A tryptophan, flanked along its strand by an arginine and an aspartate, marks this site on Tim21, a subunit of the mitochondrial inner membrane import translocase, here from rosids.

Target: MFVAGYKIFNKALKRVQDDAQVRMRVGYPITGYGQESRNRAARQRIPNRIWHDEEGVEHVEVNFYIRGPHGAGKVFAEMFNDQADKQWKYTYLIVQIQAPSQAQLILESYLPSYNAAN

Starting nanobody: EVQLVESGGGLVRAGGSLRLSCAASLRTSDFEKAIIGWFRQDPGKEREFVAAILVQFGIISYPDSVKGRFTISKDNARNAVYLQMNNLKPEDTAVYYCAVNDAPVRRRGGYSYWGQGTQVTVSS

A model of the two together, with the target as the first chain:
């Protein structure tokens, strides 16, 4: 996992671990891992994609699983490095609870609401 | 190249309803990862944001001017997005465009591909 991918994974996991609604659904502590596998090393690899948009802004997408004492789910996150302040900000952070019952939690979201150059 | 085709525009009296359709020439996997938006524009004015959906997760955004009156929805089987417009007002008169933000290109730079538009006219 590249340095940016691991950084974004850690940011997303911390935000998820601190979320009251996620804690209520899966319990605490919450662990994160990259893949469903019997191999521990394979579980630690976090699927990610890194790209730069047309304006040169770096984007990182990660997805991973979480597990707590009472449940489990899957996390989908995308962040970008805002050129104005050099801070990582979410496009979205979503937790799909898979157990004990299915739910989708939208922890962070931002959709483009302005017209860009055509 | 992505092609977008809007349909469903027309003339309606104030208080009426219309349903716009946007068909996208995307592979289903690309459609699922896309953000699809609706915008509207009168001649000589800037385009105004109307609605957007991140298809994969069903995340939706509206400006206050249409919230509660307009509903965006999707049909993954048809690679289509719809805009249900209720309680229409004369100020909703505009050309309505659908647009796509293709995830590999620019989520933060806005929308890369645009349809040709469909006219909506609301008479008082």
């Amino acid at each position: 996992m590249f340095v940016a991918g691991y950084k974004i994974f850690n940011k997303a996991l911390k935000r998820v671990q601190d979320d009251a609604q996620v804690r209520m659904r899966v319990g605490y502590p919450i662990t994160g891992y990259g893949q469903e596998s019997r191999n521990r090393a394979a579980r630690q690899r976090i699927p990610n994609r890194i790209w730069h948009d047309e304006e040169g802004v770096e984007h990182v997408e990660v997805n991973f699983y979480i597990r707590g004492p009472h449940g489990a789910g899957k996390v989908f996150a995308e962040m970008f490095n805002d050129q104005a302040d050099k801070q990582w900000k979410y496009t979205y952070l979503i937790v799909q609870i898979q157990a004990p019952s299915q739910a989708q939690l939208i922890l962070e979201s931002y959709l483009p609401s302005y017209n860009a150059a055509n | 190249e992505v092609q977008l085709v809007e349909s469903g525009g027309g003339l309606v009296r104030a208080g009426g309803s219309l349903r716009l359709s946007c068909a996208a020439s995307l592979r289903t996997s690309d459609f699922e990862k896309a953000i699809i938006g609706w915008f509207r524009q009168d001649p000589g004015k800037e385009r105004e944001f109307v609605a957007a959906i991140l298809v994969q997760f069903g995340i939706i955004s509206y400006p206050d001017s249409v919230k509660g009156r307009f509903t965006i929805s999707k049909d993954n089987a048809r690679n289509a997005v719809y805009l249900q417009m209720n309680n229409l007002k004369p100020e909703d008169t505009a050309v309505y465009y659908c647009a796509v933000n293709d995830a590999p290109v620019r989520r933060r730079g806005g929308y890369s591909y645009w349809g040709q538009g469909t006219q909506v006219t609301v008479s008082s």

Structures and binding effects alike are computed, with no experimental measurement behind them. Numbering is sequential along each chain, not by an antibody scheme. Replacements are always in the binder, and the residues contacted are the target's. The baseline is the best design so far, initially the starting nanobody.

## Mutant 1

Q: CDR1's I35 rests against target L111 and P112. In CDR3, P104 grazes R49 and W51, R107 grazes H59 and P112, and R108 leans on F80. What do I35A, P104Y, R107F and R108Y do?

A: They are predicted to be very damaging, and no reliable pose emerges. Lost hydrophobic contact or crowding by three new rings could be responsible.

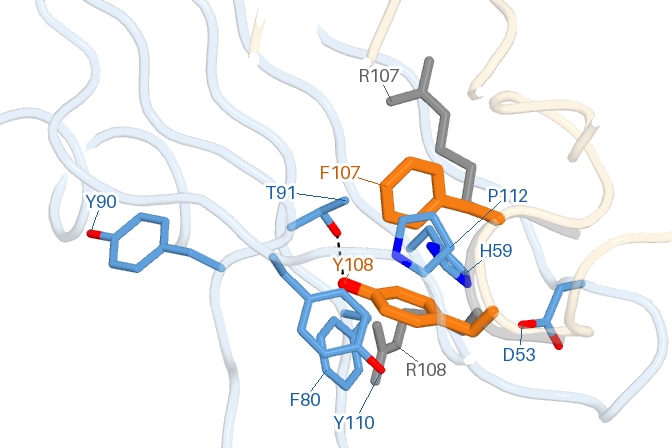
R108Y and R107F near target H59, F80 and P112, with old side chains gray, new ones orange and target residues blue. Throughout, dashed lines are the polar contacts of just the one model drawn; the text follows the consensus of the predictions, so the two can differ.

## Mutant 2

Q: CDR2's I59 lies against target I94, I106 and L111, while CDR3's Y111 touches P112 and hydrogen-bonds to its backbone. How do I59T and Y111V fare?

A: Binding is far less likely, by the model, which cannot place the binder confidently. Threonine brings polarity to a greasy patch, and valine lacks tyrosine's hydroxyl; either may matter.

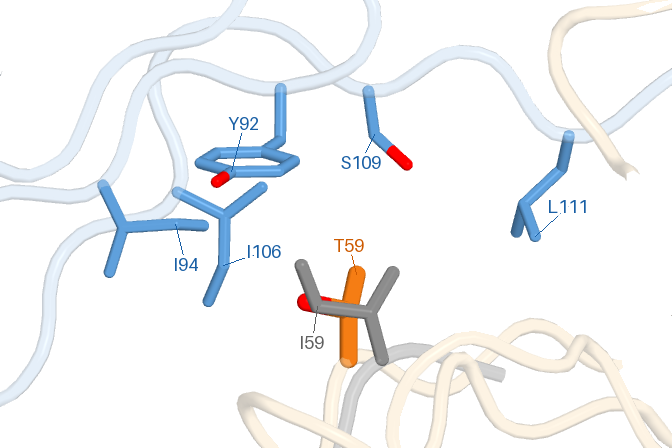
I59T beside target I94, I106 and L111.

## Mutant 3

Q: Binder I35 and Y111 both meet target P112, which N101 and R107 only brush. What follows from I35L, N101D, R107W and Y111M?

A: They are expected to reduce affinity sharply, and the pose is uncertain. Losing the tyrosine's hydrogen bond is one possible cause among several.

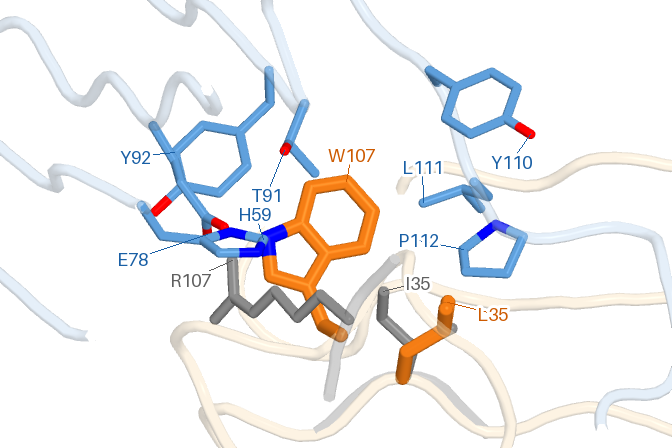
R107W and I35L overlaid on the earlier pose, near target H59, L111 and P112.

## Mutant 4

Q: CDR3's V105 touches target E54, and Y111 holds P112. What about V105I with Y111N?

A: The pair is predicted to be severely damaging, leaving no dependable pose. Asparagine can hydrogen-bond but may be too short to substitute for tyrosine, though V105I could also contribute.

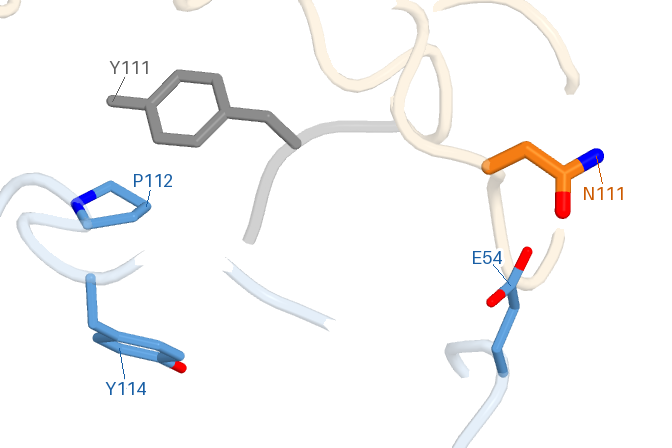
Y111N overlaid on the earlier pose, near target E54, P112 and Y114.

## Mutant 5

Q: CDR2's F57 nestles against target F76, Y92 and I94, with a backbone hydrogen bond to Q104. What does F57Y do?

A: It is expected to reduce affinity, and the model settles on no pose. The only addition is a hydroxyl, suggesting that this hydrophobic spot lacks room or a partner for it.

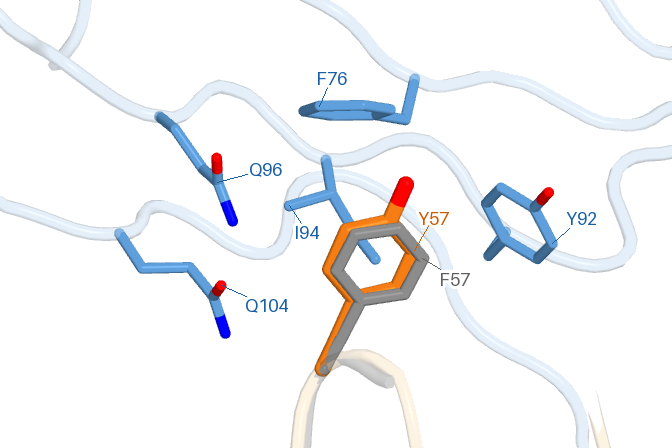
F57Y overlaid on the earlier pose, among target F76, Y92, I94 and Q104.

## Mutant 6

Q: Binder I59 spans target I94, I106 and L111, whereas CDR3's S112 has no lasting contact. How do I59V and S112G compare?

A: They are predicted to be advantageous and enter the baseline. V59 keeps only I106, G112 stays free, and binder K33 gains a salt bridge to E61. A smaller side chain may let the binder settle differently.

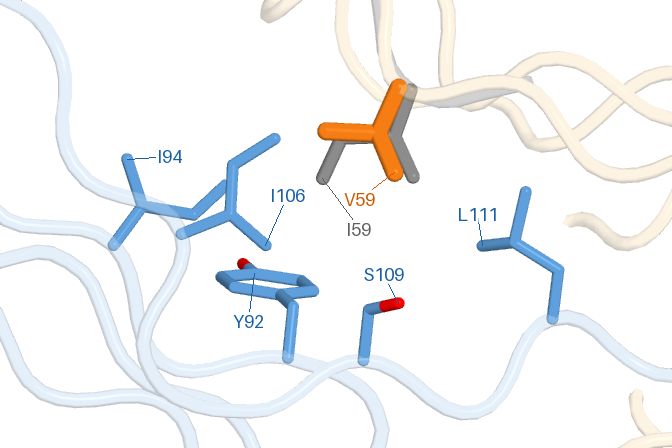
I59V beside target I94, I106 and L111.

## Mutant 7

Q: Binder V59 now touches target I106. What happens on reverting it with V59I, keeping G112?

A: The mutant is less likely to bind, by the model, so valine stays. Isoleucine reaches I94, I106, S109 and L111, yet touching more does not help. This isolates a preference for valine that the contacts do not explain.

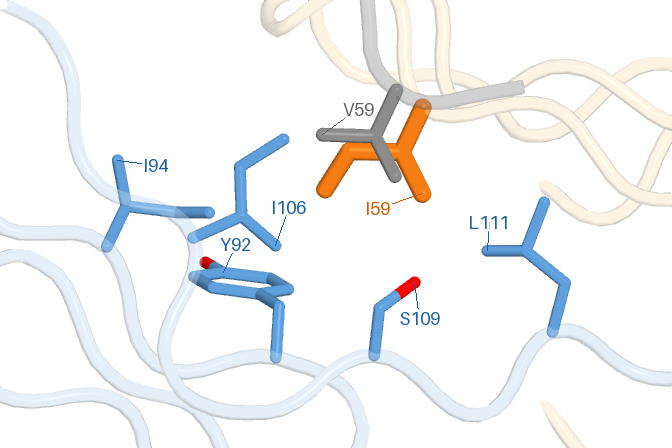
V59I near target I94, I106, S109 and L111.

## Mutant 8

Q: CDR2's S61 touches target L111. In CDR3, R106 forms a salt bridge with E78, G109 has no steady partner, and G110 skims P112 and Y114. What comes of S61N, R106E, G109V and G110Y?

A: Predicted affinity falls steeply. The pose shifts: N61 keeps L111, V109 meets E54 and Y110 makes only glancing contacts, while E106 disengages and binder K33 loses its salt bridge. Reversing the charge opposite E78 is a plausible culprit.

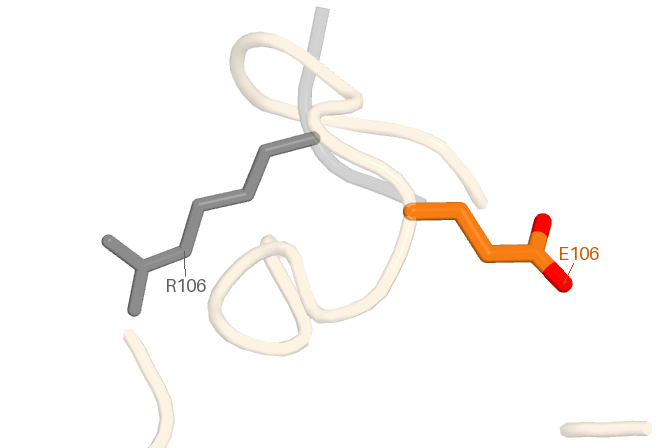
R106E, with the old binder overlaid on the new pose and no target residue near enough to draw.

## Mutant 9

Q: CDR3's A103 lightly touches target R49, W51 and D53. What is the effect of A103Y?

A: It is expected to enhance affinity and joins the baseline. Y103 lies against R49 and E61 and hydrogen-bonds to E61. Binder P104 now meets R49 and bonds through its backbone to W51. Tyrosine seems to suit this charged surface by offering both a broad face and a hydroxyl.

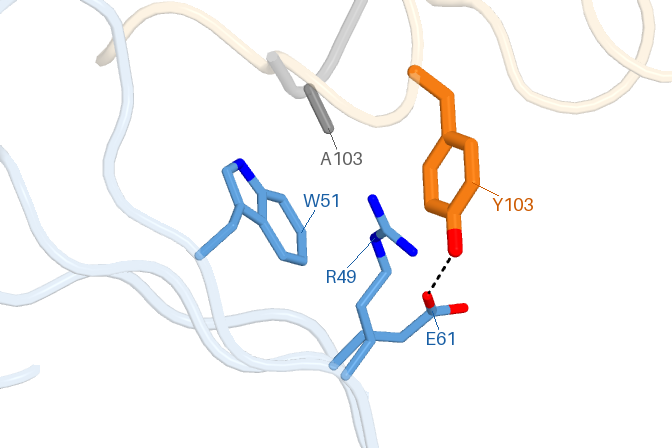
A103Y with target R49, W51 and E61.

## Mutant 10

Q: Binder Y103 engages target R49 and E61, R106 engages W51, H59 and E78, G110 skims P112, Y114 and A116, and Y111 holds P112. How do Y103R, R106S, G110F and Y111I fare?

A: The set is predicted to be highly damaging. In a shifted pose, R103 pairs with E54, binder R108 with E55, and F110 meets P112, but S106 disengages and I111 merely brushes E54. The new salt bridges apparently cannot compensate for three lost anchors.

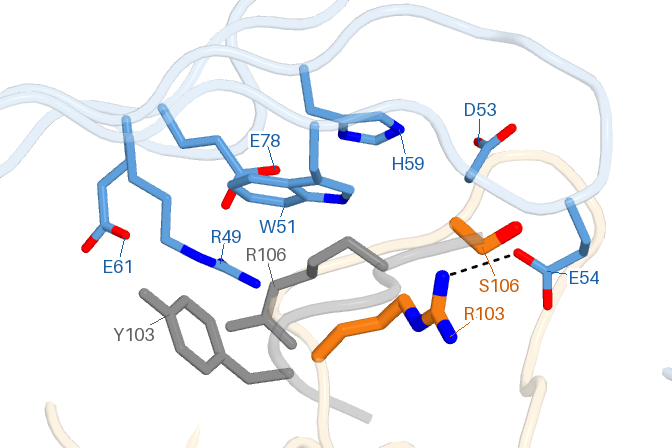
Y103R and R106S near target R49, W51, E54, E61 and E78.

## Mutant 11

Q: CDR2's L54 rests on target Y92 and L111, and V59 on I106. Binder G110 skims P112, which Y111 holds. What do L54F, V59N, G110R and Y111F bring?

A: This mutant is much less likely to bind, by the model. N59 adds a hydrogen bond to S109 and R110 a salt bridge to E55, but F54 loses L111, and F111 touches P112 without bonding to it. These losses, with others nearby, may outweigh the gains.

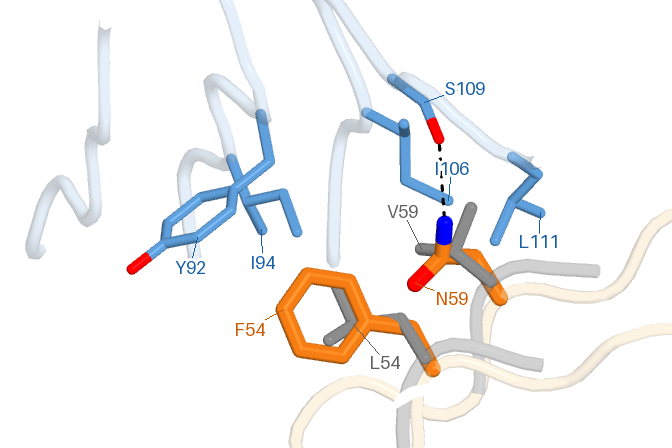
V59N and L54F near target Y92, I106, S109 and L111.

## Mutant 12

Q: Binder R108 lies against target V57 and F80 and bonds through its backbone to D53, while G109 grazes Y114 and A116. What about R108A with G109Y?

A: The pair is predicted to be advantageous and is carried forward. A108 keeps those contacts, so they need no arginine. Y109 also covers V57 and F80, hydrogen-bonding to D82 and the backbone of Q83, and binder Y103 gains a bond to R49. The new ring probably helps, though neither replacement is tested alone.

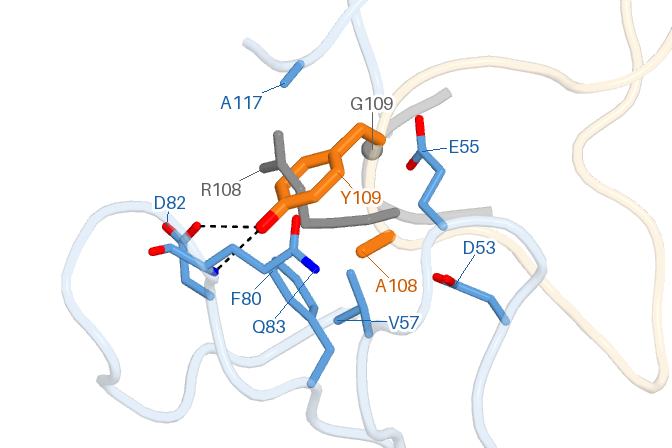
R108A and G109Y near target D53, V57, F80, D82 and Q83.

## Mutant 13

Q: Binder I35 touches target L111 and P112, and F57 sits among F76, Y92, I94 and Q104. What results from I35L and F57Q?

A: They are expected to reduce affinity greatly, with no trustworthy pose. As with F57Y, polarity in this hydrophobic spot may be costly, but I35L remains a suspect too.

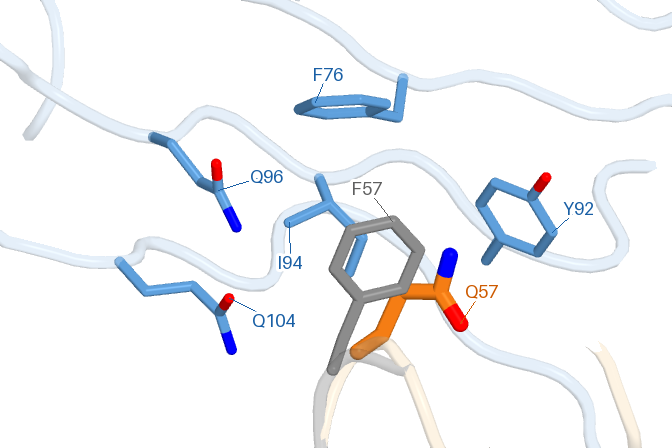
F57Q overlaid on the earlier pose, among target F76, Y92, I94 and Q104.

## Mutant 14

Q: Binder V105 brushes target W51, H52 and D53, and Y109 engages V57, F80, D82 and Q83. How do V105I and Y109E compare?

A: Binding becomes far less likely, by the model. The pose moves, I105 grazes T91 and L111, E109 finds no steady partner, and binder A108 loses V57. Glutamate lacks the ring and may be repelled by D82.

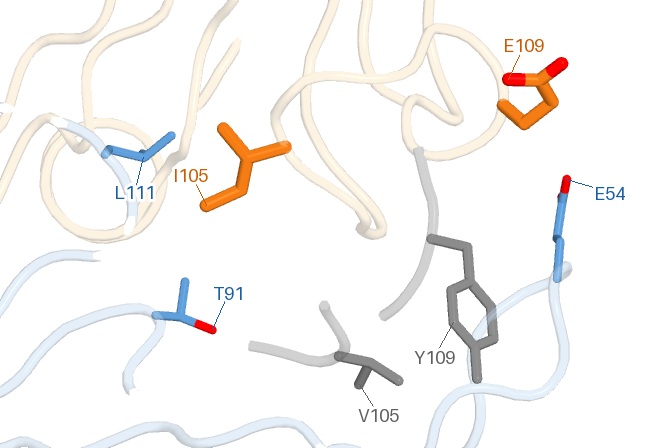
Y109E and V105I near target E54, T91 and L111, with the old binder overlaid on the new pose.

## Mutant 15

Q: Binder E32 in CDR1, I60 in CDR2 and G112 in CDR3 lack steady contacts, while P104's backbone bonds to target R49. What do E32N, I60T, P104E and G112N do?

A: They are expected to enhance affinity, and all enter the baseline. N32 and T60 remain free, E104 only grazes R49 and W51, and N112 grazes E54. Binder Y103 gains a backbone bond to R49, and R107 a salt bridge to E55. The benefit may be indirect, and no single replacement can be credited.

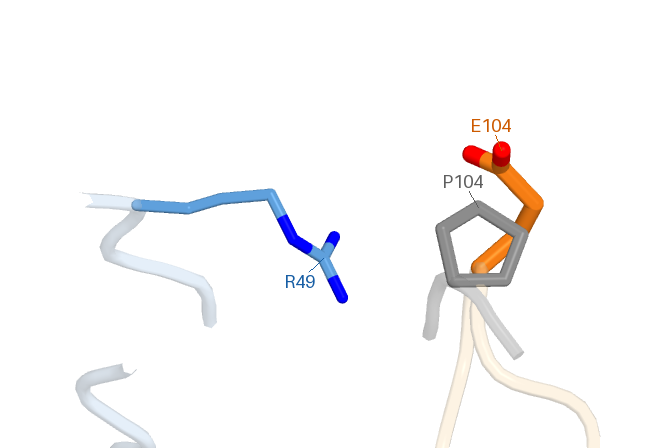
P104E beside target R49.

## Mutant 16

Q: Binder I35 meets target P112, L54 meets Y92 and L111, V59 meets I106, and Y109 engages V57, F80, D82 and Q83. What follows from I35V, L54I, V59N and Y109D?

A: They are predicted to be very damaging, and no convincing pose is found. An acid near D82 may again be unfavorable, but three hydrophobic contacts change too.

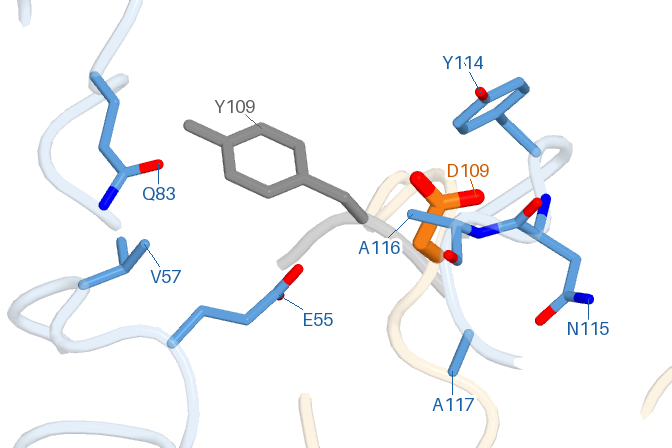
Y109D overlaid on the earlier pose, near target E55, V57 and Q83.

## What the predictions favor

Mutant 15 is the best overall, with a confidently modelled interface and far better predicted binding than the start. It carries E32N, I59V, I60T, A103Y, P104E, R108A, G109Y and S112N.

Final sequence: EVQLVESGGGLVRAGGSLRLSCAASLRTSDFNKAIIGWFRQDPGKEREFVAAILVQFGVTSYPDSVKGRFTISKDNARNAVYLQMNNLKPEDTAVYYCAVNDYEVRRAYGYNYWGQGTQVTVSS

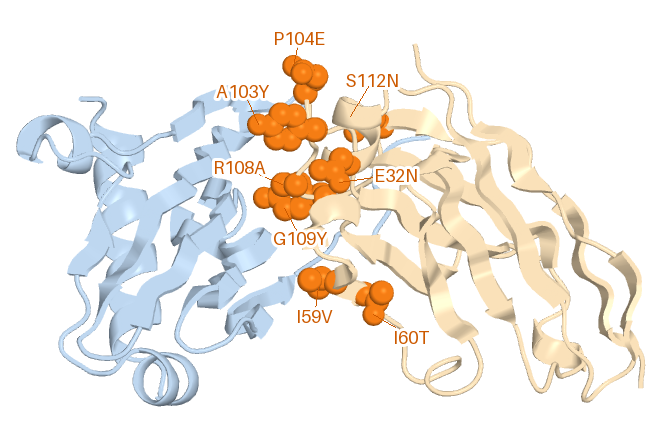
The final complex, with the target pale blue, the binder pale orange and side chains that differ from the start as orange spheres.

On the target's hydrophobic patch of F76, Y92, I94, I106 and L111, the predictions favor nonpolar CDR2 side chains: L54, F57 without an added hydroxyl, and V59 rather than isoleucine. Binder I35 and Y111 cover target P112.

Elsewhere they favor tyrosines that both pack and hydrogen-bond: binder Y103 at target R49 and E61, and binder Y109 at V57, F80 and D82, with alanine sufficient at 108. Binder K33, R106 and R107 supply positive charges for target E61, E78 and E54/E55, respectively.

The changes to avoid are polar groups at binder 57 or 59, acids at 106 or 109, and loss of I35, R106 or Y111. Only the preferences for F57, V59 and Y103 rest on single replacements; the others are inferred from combinations and modelled contacts.